# Mutating a nanobody against an AraC/XylS-type helix-turn-helix protein

The surface this nanobody covers is mostly helical, with aliphatic and aromatic side chains lying among polar and charged ones. It belongs to an HTH AraC/XylS-type domain-containing protein from Bacillota, and the sequence used here may be just one domain of it. All structures and binding outcomes below are computed, and none comes from an experiment.

Target sequence: MLGEAVYIIQNQYSENLTLDDVARQVFISPYYLSHLFREELGVTFLEYLTRIRMEEAKRLLCDRSLTILDISARVGYEDPSYFSKVFKKNTGVSPNQYRK

Starting nanobody (VHH): QVQLVESGGGVVQTGDSLMLSCTVSGHTSYTYGTGWFRQTPRKQREFVAAITKDGSTIIYGNSVKGRFTVSRDNAKNMVYLRMNSLKPEDTAVYFCAVLIIRLFDLSGPENYLYWGQGTQVTVSS

Folding the sequences together gives this model.
């Protein structure tokens, strides 16, 4: 069940994906899925989703033809300022500094 | 869920060869890659080797490159680690693990969701 949930996140991370959306797709309650994330991965669903989005963002930042706005949208953030804040929290540097 | 069981560990002499096997069972359709890691009591898990399910990517840790070979038999749901020219430094518990996220680095142990219980390899001088 957790493996299927993780697989779904890998394919849908760019969308407005919630814990409830994933739980519905794997036919379990959101409560139980939240429990599985905490117990087996030691993180929340949102923390795990954020991690996947940040790994893709790092990859996209290597392509200098993409703006920060483009990358933000591709990894699932509507607001590039918020994306930059999350990215800095997760990597220690801003997206612009990372791509230097 | 996915279950992993390692086998083939043992005690060997410096210069010997040994083959480890990892049996992967359960809901394997969503797995992307299988990795081998090793650990001594005082150190973090060290990346040894990894192979993707389709075999398109194979990578090795620097300390085993040229000596170890990872392979897989998808019909049997088996992944193998052939270890040649073993050294006392290769003494460790060896774990296989499964990675689901294609975006994650195959060499990072934190990226692997399911782990076996490990098999001991001891290389005598």
């Amino acid at each position: 069940m957790l493996g299927e949930a993780v697989y779904i996140i890998q394919n849908q991370y760019s969308e407005n994906l919630t814990l409830d959306d994933v739980a519905r797709q794997v036919f379990i309650s959101p409560y139980y899925l939240s429990h599985l994330f905490r117990e087996e991965l030691g993180v929340t669903f949102l923390e795990y989703l954020t991690r996947i989005r940040m790994e893709e963002a790092k990859r996209l930042l290597c392509d200098r033809s993409l703006t920060i706005l483009d990358i933000s949208a591709r990894v699932g953030y509507e607001d590039p300022s918020y994306f930059s804040k999350v990215f800095k929290k997760n990597t220690g540097v801003s997206p612009n500094q990372y791509r230097k | 869920q996915v279950q992993l069981v390692e086998s083939g560990g043992g005690v060997v002499q410096t210069g010997d060869s040994l083959m480890l096997s990892c049996t992967v069972s359960g809901h394997t359709s969503y797995t992307y890659g299988t990795g081998w890691f090793r650990q001594t009591p005082r150190k973090q898990r060290e990346f040894v080797a990894a192979i993707t399910k389709d075999g398109s990517t194979i990578i090795y840790g620097n300390s085993v490159k040229g000596r170890f070979t990872v392979s897989r038999d998808n019909a049997k749901n088996m992944v193998y680690l052939r270890m040649n020219s073993l050294k006392p430094e290769d003494t460790a518990v060896y774990f296989c693990a499964v990675l689901i996220i294609r975006l994650f680095d195959l060499s990072g142990p934190e990226n692997y969701l399911y782990w076996g219980q490990g098999t001991q390899v001891t290389v005598s001088s």

Numbering is sequential along each chain and follows no antibody scheme. The nanobody starts out using mainly CDR3, plus Tyr30 of CDR1, which lies against target Gly3, Glu4 and Tyr7. Each variant is compared with the parent sequence, meaning the best design up to that point.

## Ile101Val

Ile101Val in CDR3 is predicted to be advantageous. The isoleucine packs against target Val6, Gln10 and Ile52, while valine keeps Gln10 and Ile52 and gives up Val6. Losing a contact does not explain a gain, though a side chain one carbon smaller may let the loop settle more comfortably. Val101 joins the parent sequence.

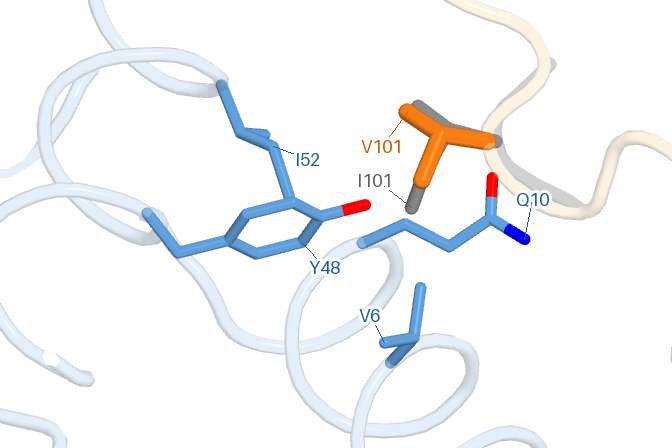
Ile101Val beside target Val6, Gln10, Tyr48 and Ile52, with the old side chain gray, the new one orange and target residues blue. Dashes in these pictures mark polar contacts in a single prediction; a bond that most other predictions lack is treated as absent in the text.

## Phe104Ile

Phe104Ile is computed to be strongly unfavorable. The CDR3 phenylalanine rests on target Tyr48, Arg51, Ile52 and Glu55, and with isoleucine the complex has no reliable predicted arrangement. Charged residues such as arginine and glutamate have nonpolar stems that a broad ring can cover, which a compact, branched side chain probably cannot match. Phe104 stays.

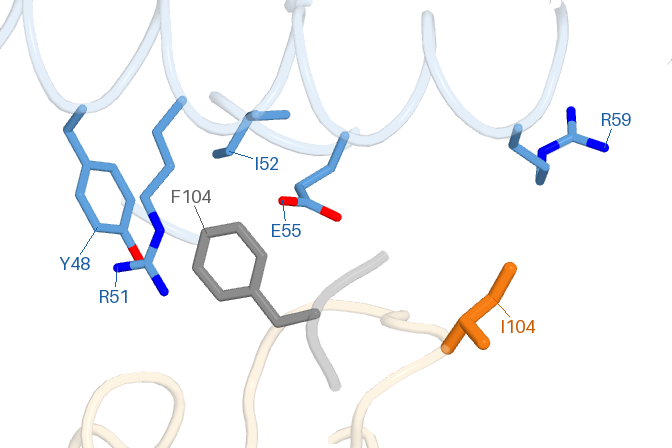
Phe104Ile laid onto the earlier design's pose, near target Tyr48, Arg51, Ile52 and Glu55.

## Leu103Val

With Leu103Val, the nanobody is predicted to bind far worse. This CDR3 leucine touches target Tyr13 and Glu56, whereas the valine variant cannot be placed with confidence. Valine is shorter and branches next to the backbone, so it may fall short of those residues or distort the loop. Leucine is retained.

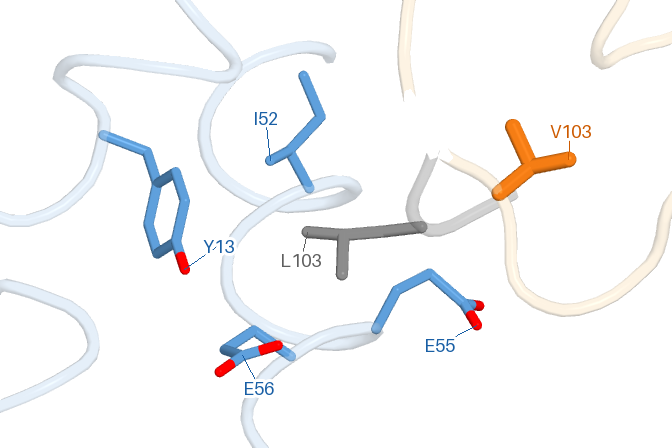
Leu103Val superimposed on the earlier design's pose, with target Tyr13, Ile52, Glu55 and Glu56.

## Ile100Phe

Ile100Phe, also in CDR3, is predicted to be damaging. Isoleucine lies across target Gly3, Val6 and Tyr7, and its backbone hydrogen-bonds to Gln10. Phenylalanine preserves that bond but packs only against Gly3.

Nanobody Tyr114 also loses its packing and hydrogen bond to target Gly3. The ring seems too bulky to sit close to this helix without disturbing its neighbors, and the parent keeps Ile100.

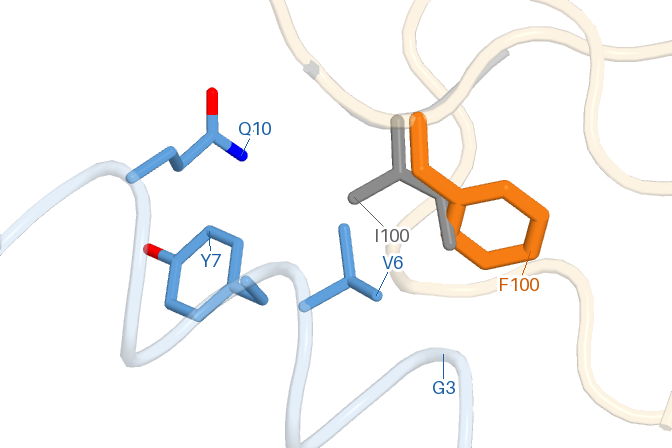
Ile100Phe with target Gly3, Val6, Tyr7 and Gln10.

## Leu113Ile

Leu113Ile is predicted to be tolerated, with essentially no change. The CDR3 leucine contacts target Leu2 and Leu41, while isoleucine contacts Val6 instead. One hydrophobic contact arrangement appears to be about as good as the other, so the mutation is not carried forward.

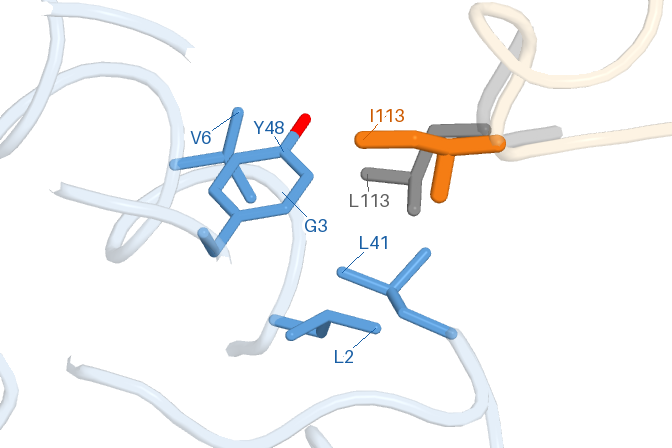
Leu113Ile among target Leu2, Gly3, Val6, Leu41 and Tyr48.

## Ser29Trp

The CDR1 mutation Ser29Trp is computed to be favorable. Serine makes no consistent contact with the target, but tryptophan packs against target Tyr7, which nanobody Tyr30 and Ile100 already touch. The large indole plausibly buries more of that aromatic side chain and extends the interface. Trp29 enters the parent sequence alongside Val101.

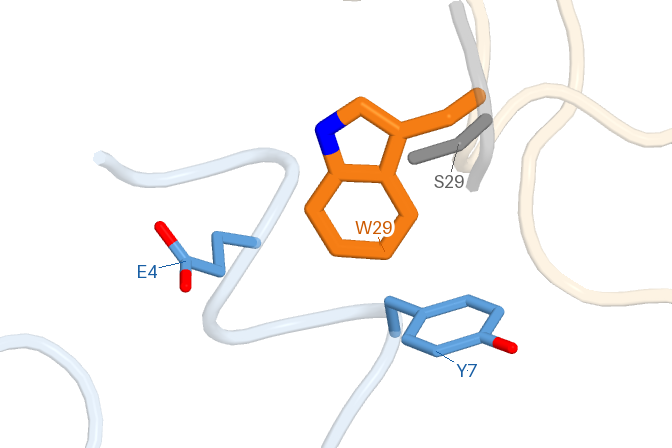
Ser29Trp next to target Glu4 and Tyr7.

## Tyr114Val

Tyr114Val is predicted to be severely damaging. The CDR3 tyrosine packs against target Gly3 and hydrogen-bonds to its backbone, and the valine variant has no dependable binding geometry. Glycine leaves the main chain exposed, which suits a ring carrying a hydroxyl. Valine has neither the reach nor the polar group, a likely reason for the loss. Tyr114 remains.

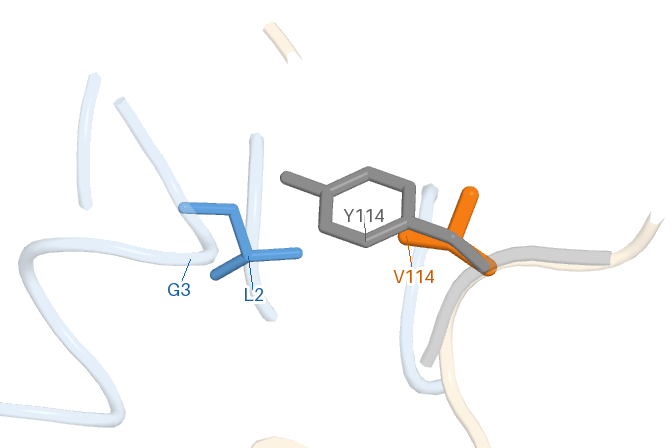
Tyr114Val placed on the earlier design's pose, beside target Leu2 and Gly3.

## Arg102Tyr

For Arg102Tyr, the computed effect is very unfavorable. This CDR3 arginine hydrogen-bonds to target Gln10 and Asn11 through its side chain, and to Gln10 through its backbone. No trustworthy pose emerges with tyrosine. A rigid ring with one hydroxyl is probably a poor substitute for a flexible chain that can donate several hydrogen bonds to these amides. Arginine is kept.

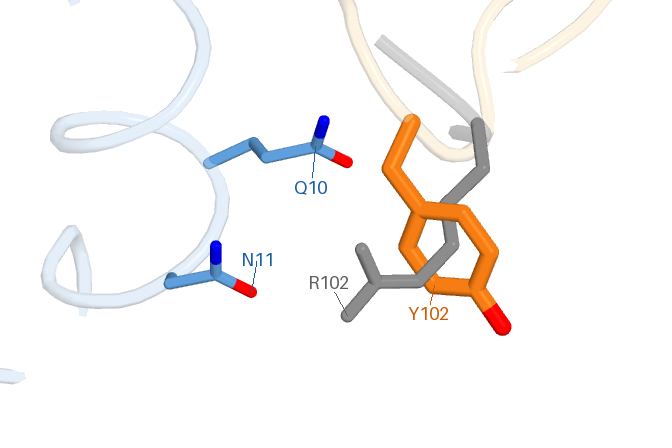
Arg102Tyr overlaid on the earlier design's pose, with target Gln10 and Asn11.

## Leu113Val

The Leu113Val variant is predicted to bind better. Valine keeps leucine's contacts with target Leu2 and Leu41. The backbone of nanobody Glu110 also regains a hydrogen bond to target Arg51, seen in the starting design but absent from the parent.

The smaller side chain may let this stretch of CDR3 sit closer. Branching near the backbone is unlikely to be the whole explanation, since isoleucine shares it and gives no gain. The parent now carries Trp29, Val101 and Val113.

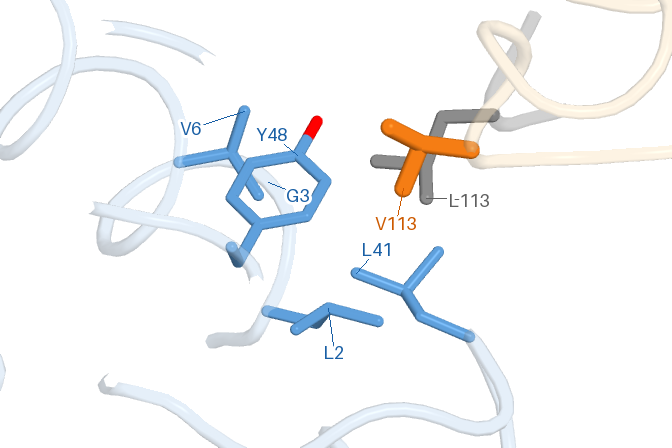
Leu113Val with target Leu2, Gly3, Val6, Leu41 and Tyr48 around it.

## Phe104Met

Phe104Met is predicted to bind far worse than the parent. Phenylalanine's packing on target Tyr48, Arg51, Ile52 and Glu55 gives way to a complex that cannot be modelled confidently. Methionine is long and hydrophobic but also narrow and flexible. Taken with the isoleucine result, this suggests that the site needs a flat, rigid surface, and Phe104 is retained.

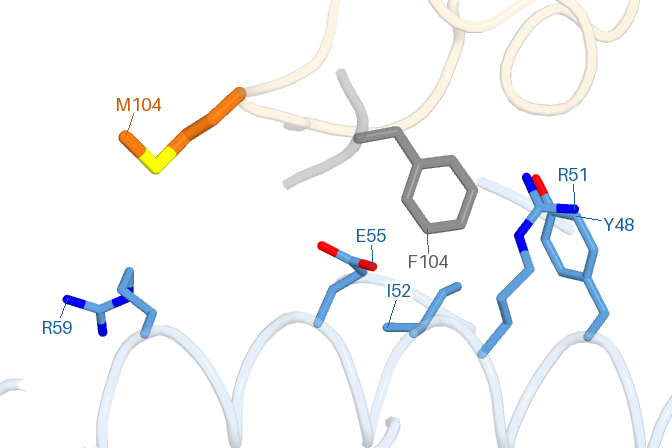
Phe104Met laid onto the earlier design's pose, facing target Tyr48, Arg51, Ile52 and Glu55.

## Tyr114Trp

Tyr114Trp is computed to be unfavorable, though less so than valine at this position. Tryptophan still packs on target Gly3 but lacks tyrosine's hydrogen bond to its backbone, and nanobody Val113 loses contact with target Leu2. An aromatic ring thus seems to do part of the job, while tyrosine's size and hydroxyl complete the fit. The parent is unchanged.

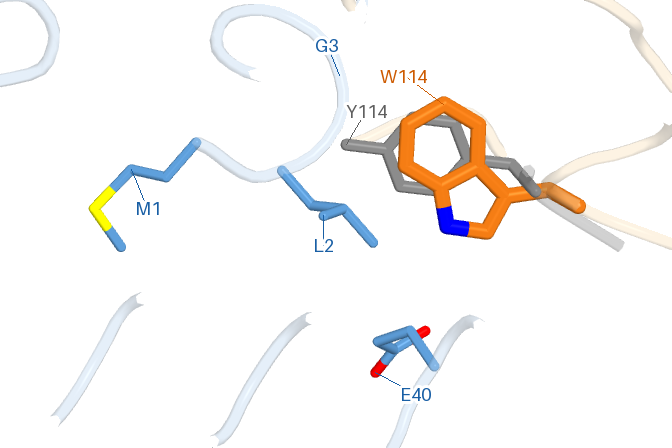
Tyr114Trp near target Met1, Leu2, Gly3 and Glu40.

## Ile100Met

A large loss in binding is predicted for Ile100Met. Methionine keeps the packing on target Gly3 and Val6 and the backbone bond to Gln10, but it no longer touches Tyr7. Nanobody Val101 also loses a contact with target Tyr48 that it makes in the current parent.

These changes look modest for so large a penalty. Both replacements at position 100 give up Tyr7, however, so isoleucine's branched shape may be what fits this helix face. Ile100 stays.

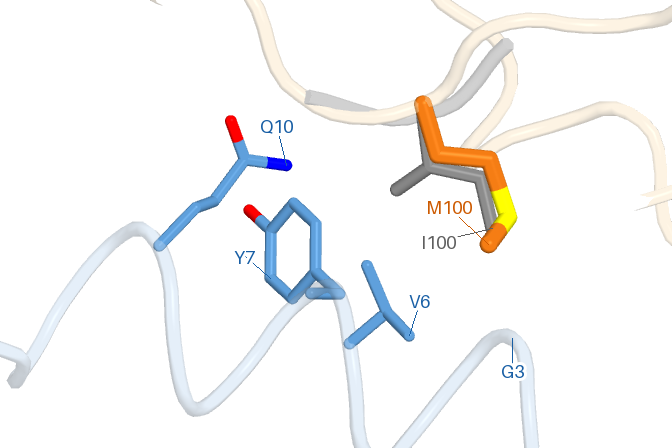
Ile100Met against target Gly3, Val6, Tyr7 and Gln10.

## Phe104Gly

Phe104Gly is predicted to be highly damaging. Glycine removes the side chain that covers target Tyr48, Arg51, Ile52 and Glu55, and the prediction settles on no convincing pose. Added loop flexibility may contribute, but the missing ring is what all the replacements here have in common. The parent keeps phenylalanine.

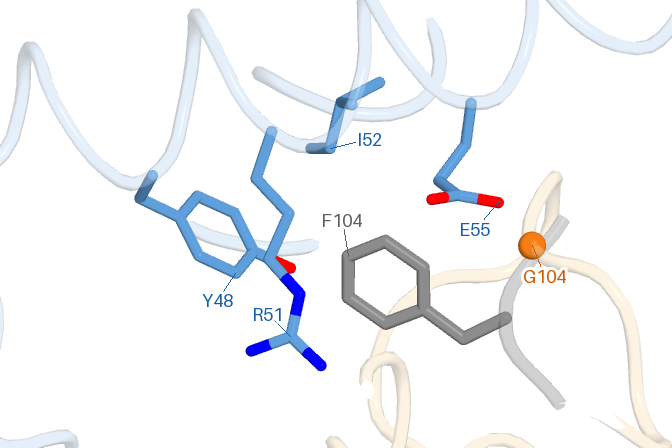
Phe104Gly with target Tyr48, Arg51, Ile52 and Glu55.

## Val113Tyr

Val113Tyr is computed to be markedly unfavorable. Tyrosine maintains valine's contacts with target Leu2 and Leu41, and adds both packing and a hydrogen bond to Glu40. Elsewhere, nanobody Val101 loses target Tyr48, and nanobody Glu110 loses its backbone bond to target Arg51.

The large ring probably shifts CDR3 away from the helix bearing those two target residues. New local contacts can come at a greater cost to the rest of the loop. Val113 is kept.

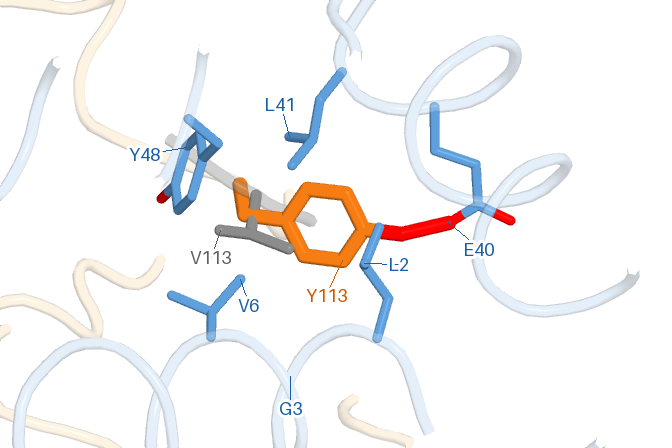
Val113Tyr among target Leu2, Gly3, Val6, Glu40, Leu41 and Tyr48.

## Arg102Leu

With Arg102Leu, the design is predicted to bind much worse. In the current parent, arginine hydrogen-bonds to target Gln10 through both side chain and backbone, while the leucine variant's placement is uncertain. Leucine has no side-chain donor, so this result, like the tyrosine one, points to a need for a long polar residue. Arg102 remains.

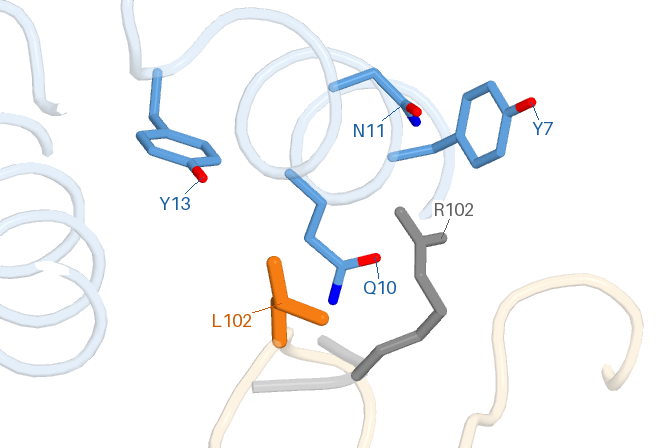
Arg102Leu superimposed on the earlier design's pose, with target Tyr7, Gln10, Asn11 and Tyr13.

## Trp29Asn

Trp29Asn is predicted to be very damaging. In this parent, the CDR1 tryptophan packs on target Glu4 as well as Tyr7. Asparagine, like the original serine, makes no lasting contact. Small polar side chains apparently leave this patch uncovered, and Trp29 is retained.

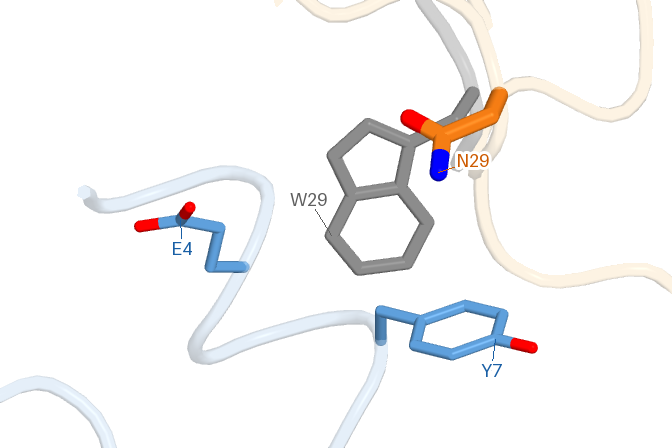
Trp29Asn beside target Glu4 and Tyr7.

## The resulting nanobody

The best design overall is Ser29Trp + Ile101Val + Leu113Val. It is predicted to bind far better than the starting nanobody, and its interface is modelled with confidence.

Final sequence: QVQLVESGGGVVQTGDSLMLSCTVSGHTWYTYGTGWFRQTPRKQREFVAAITKDGSTIIYGNSVKGRFTVSRDNAKNMVYLRMNSLKPEDTAVYFCAVLIVRLFDLSGPENYVYWGQGTQVTVSS

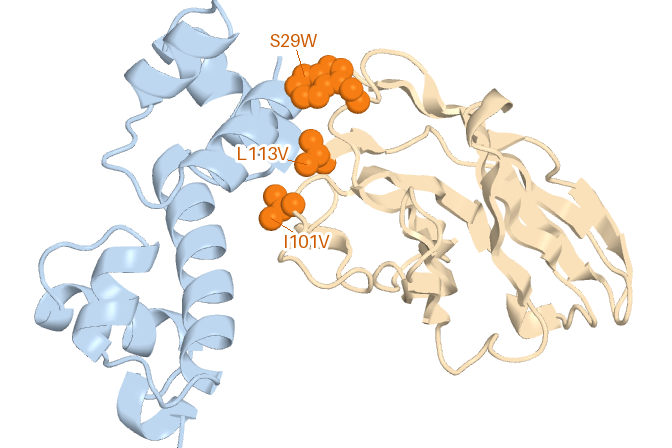
The whole final complex, with the target pale blue, the nanobody pale orange and the side chains that differ from the start as orange spheres.

## What this target wants from a binder

The predictions favor a close-fitting CDR3 with a few demanding positions. Nanobody Phe104 supplies a flat ring over target Tyr48, Arg51, Ile52 and Glu55, with Leu103 reaching Glu56 beside it. On the target's first helix, the nanobody does best with branched Ile100 across Gly3, Val6 and Tyr7, Arg102 hydrogen-bonding to Gln10, and Tyr114 bonding to the Gly3 backbone.

Size preferences depend on location. Small hydrophobic valines are favored at nanobody position 101, against target Gln10, Tyr48 and Ile52, and at 113, against target Leu2 and Leu41. CDR1 has room for a large aromatic, with Trp29 joining Tyr30 over target Glu4 and Tyr7.

The predictions argue against bulky rings at nanobody positions 100 and 113, methionine at 100, a shorter side chain at 103 and small polar residues at 29. They also disfavor giving up the ring at 104, the arginine at 102 or the tyrosine at 114, even for a similarly hydrophobic or similarly large residue.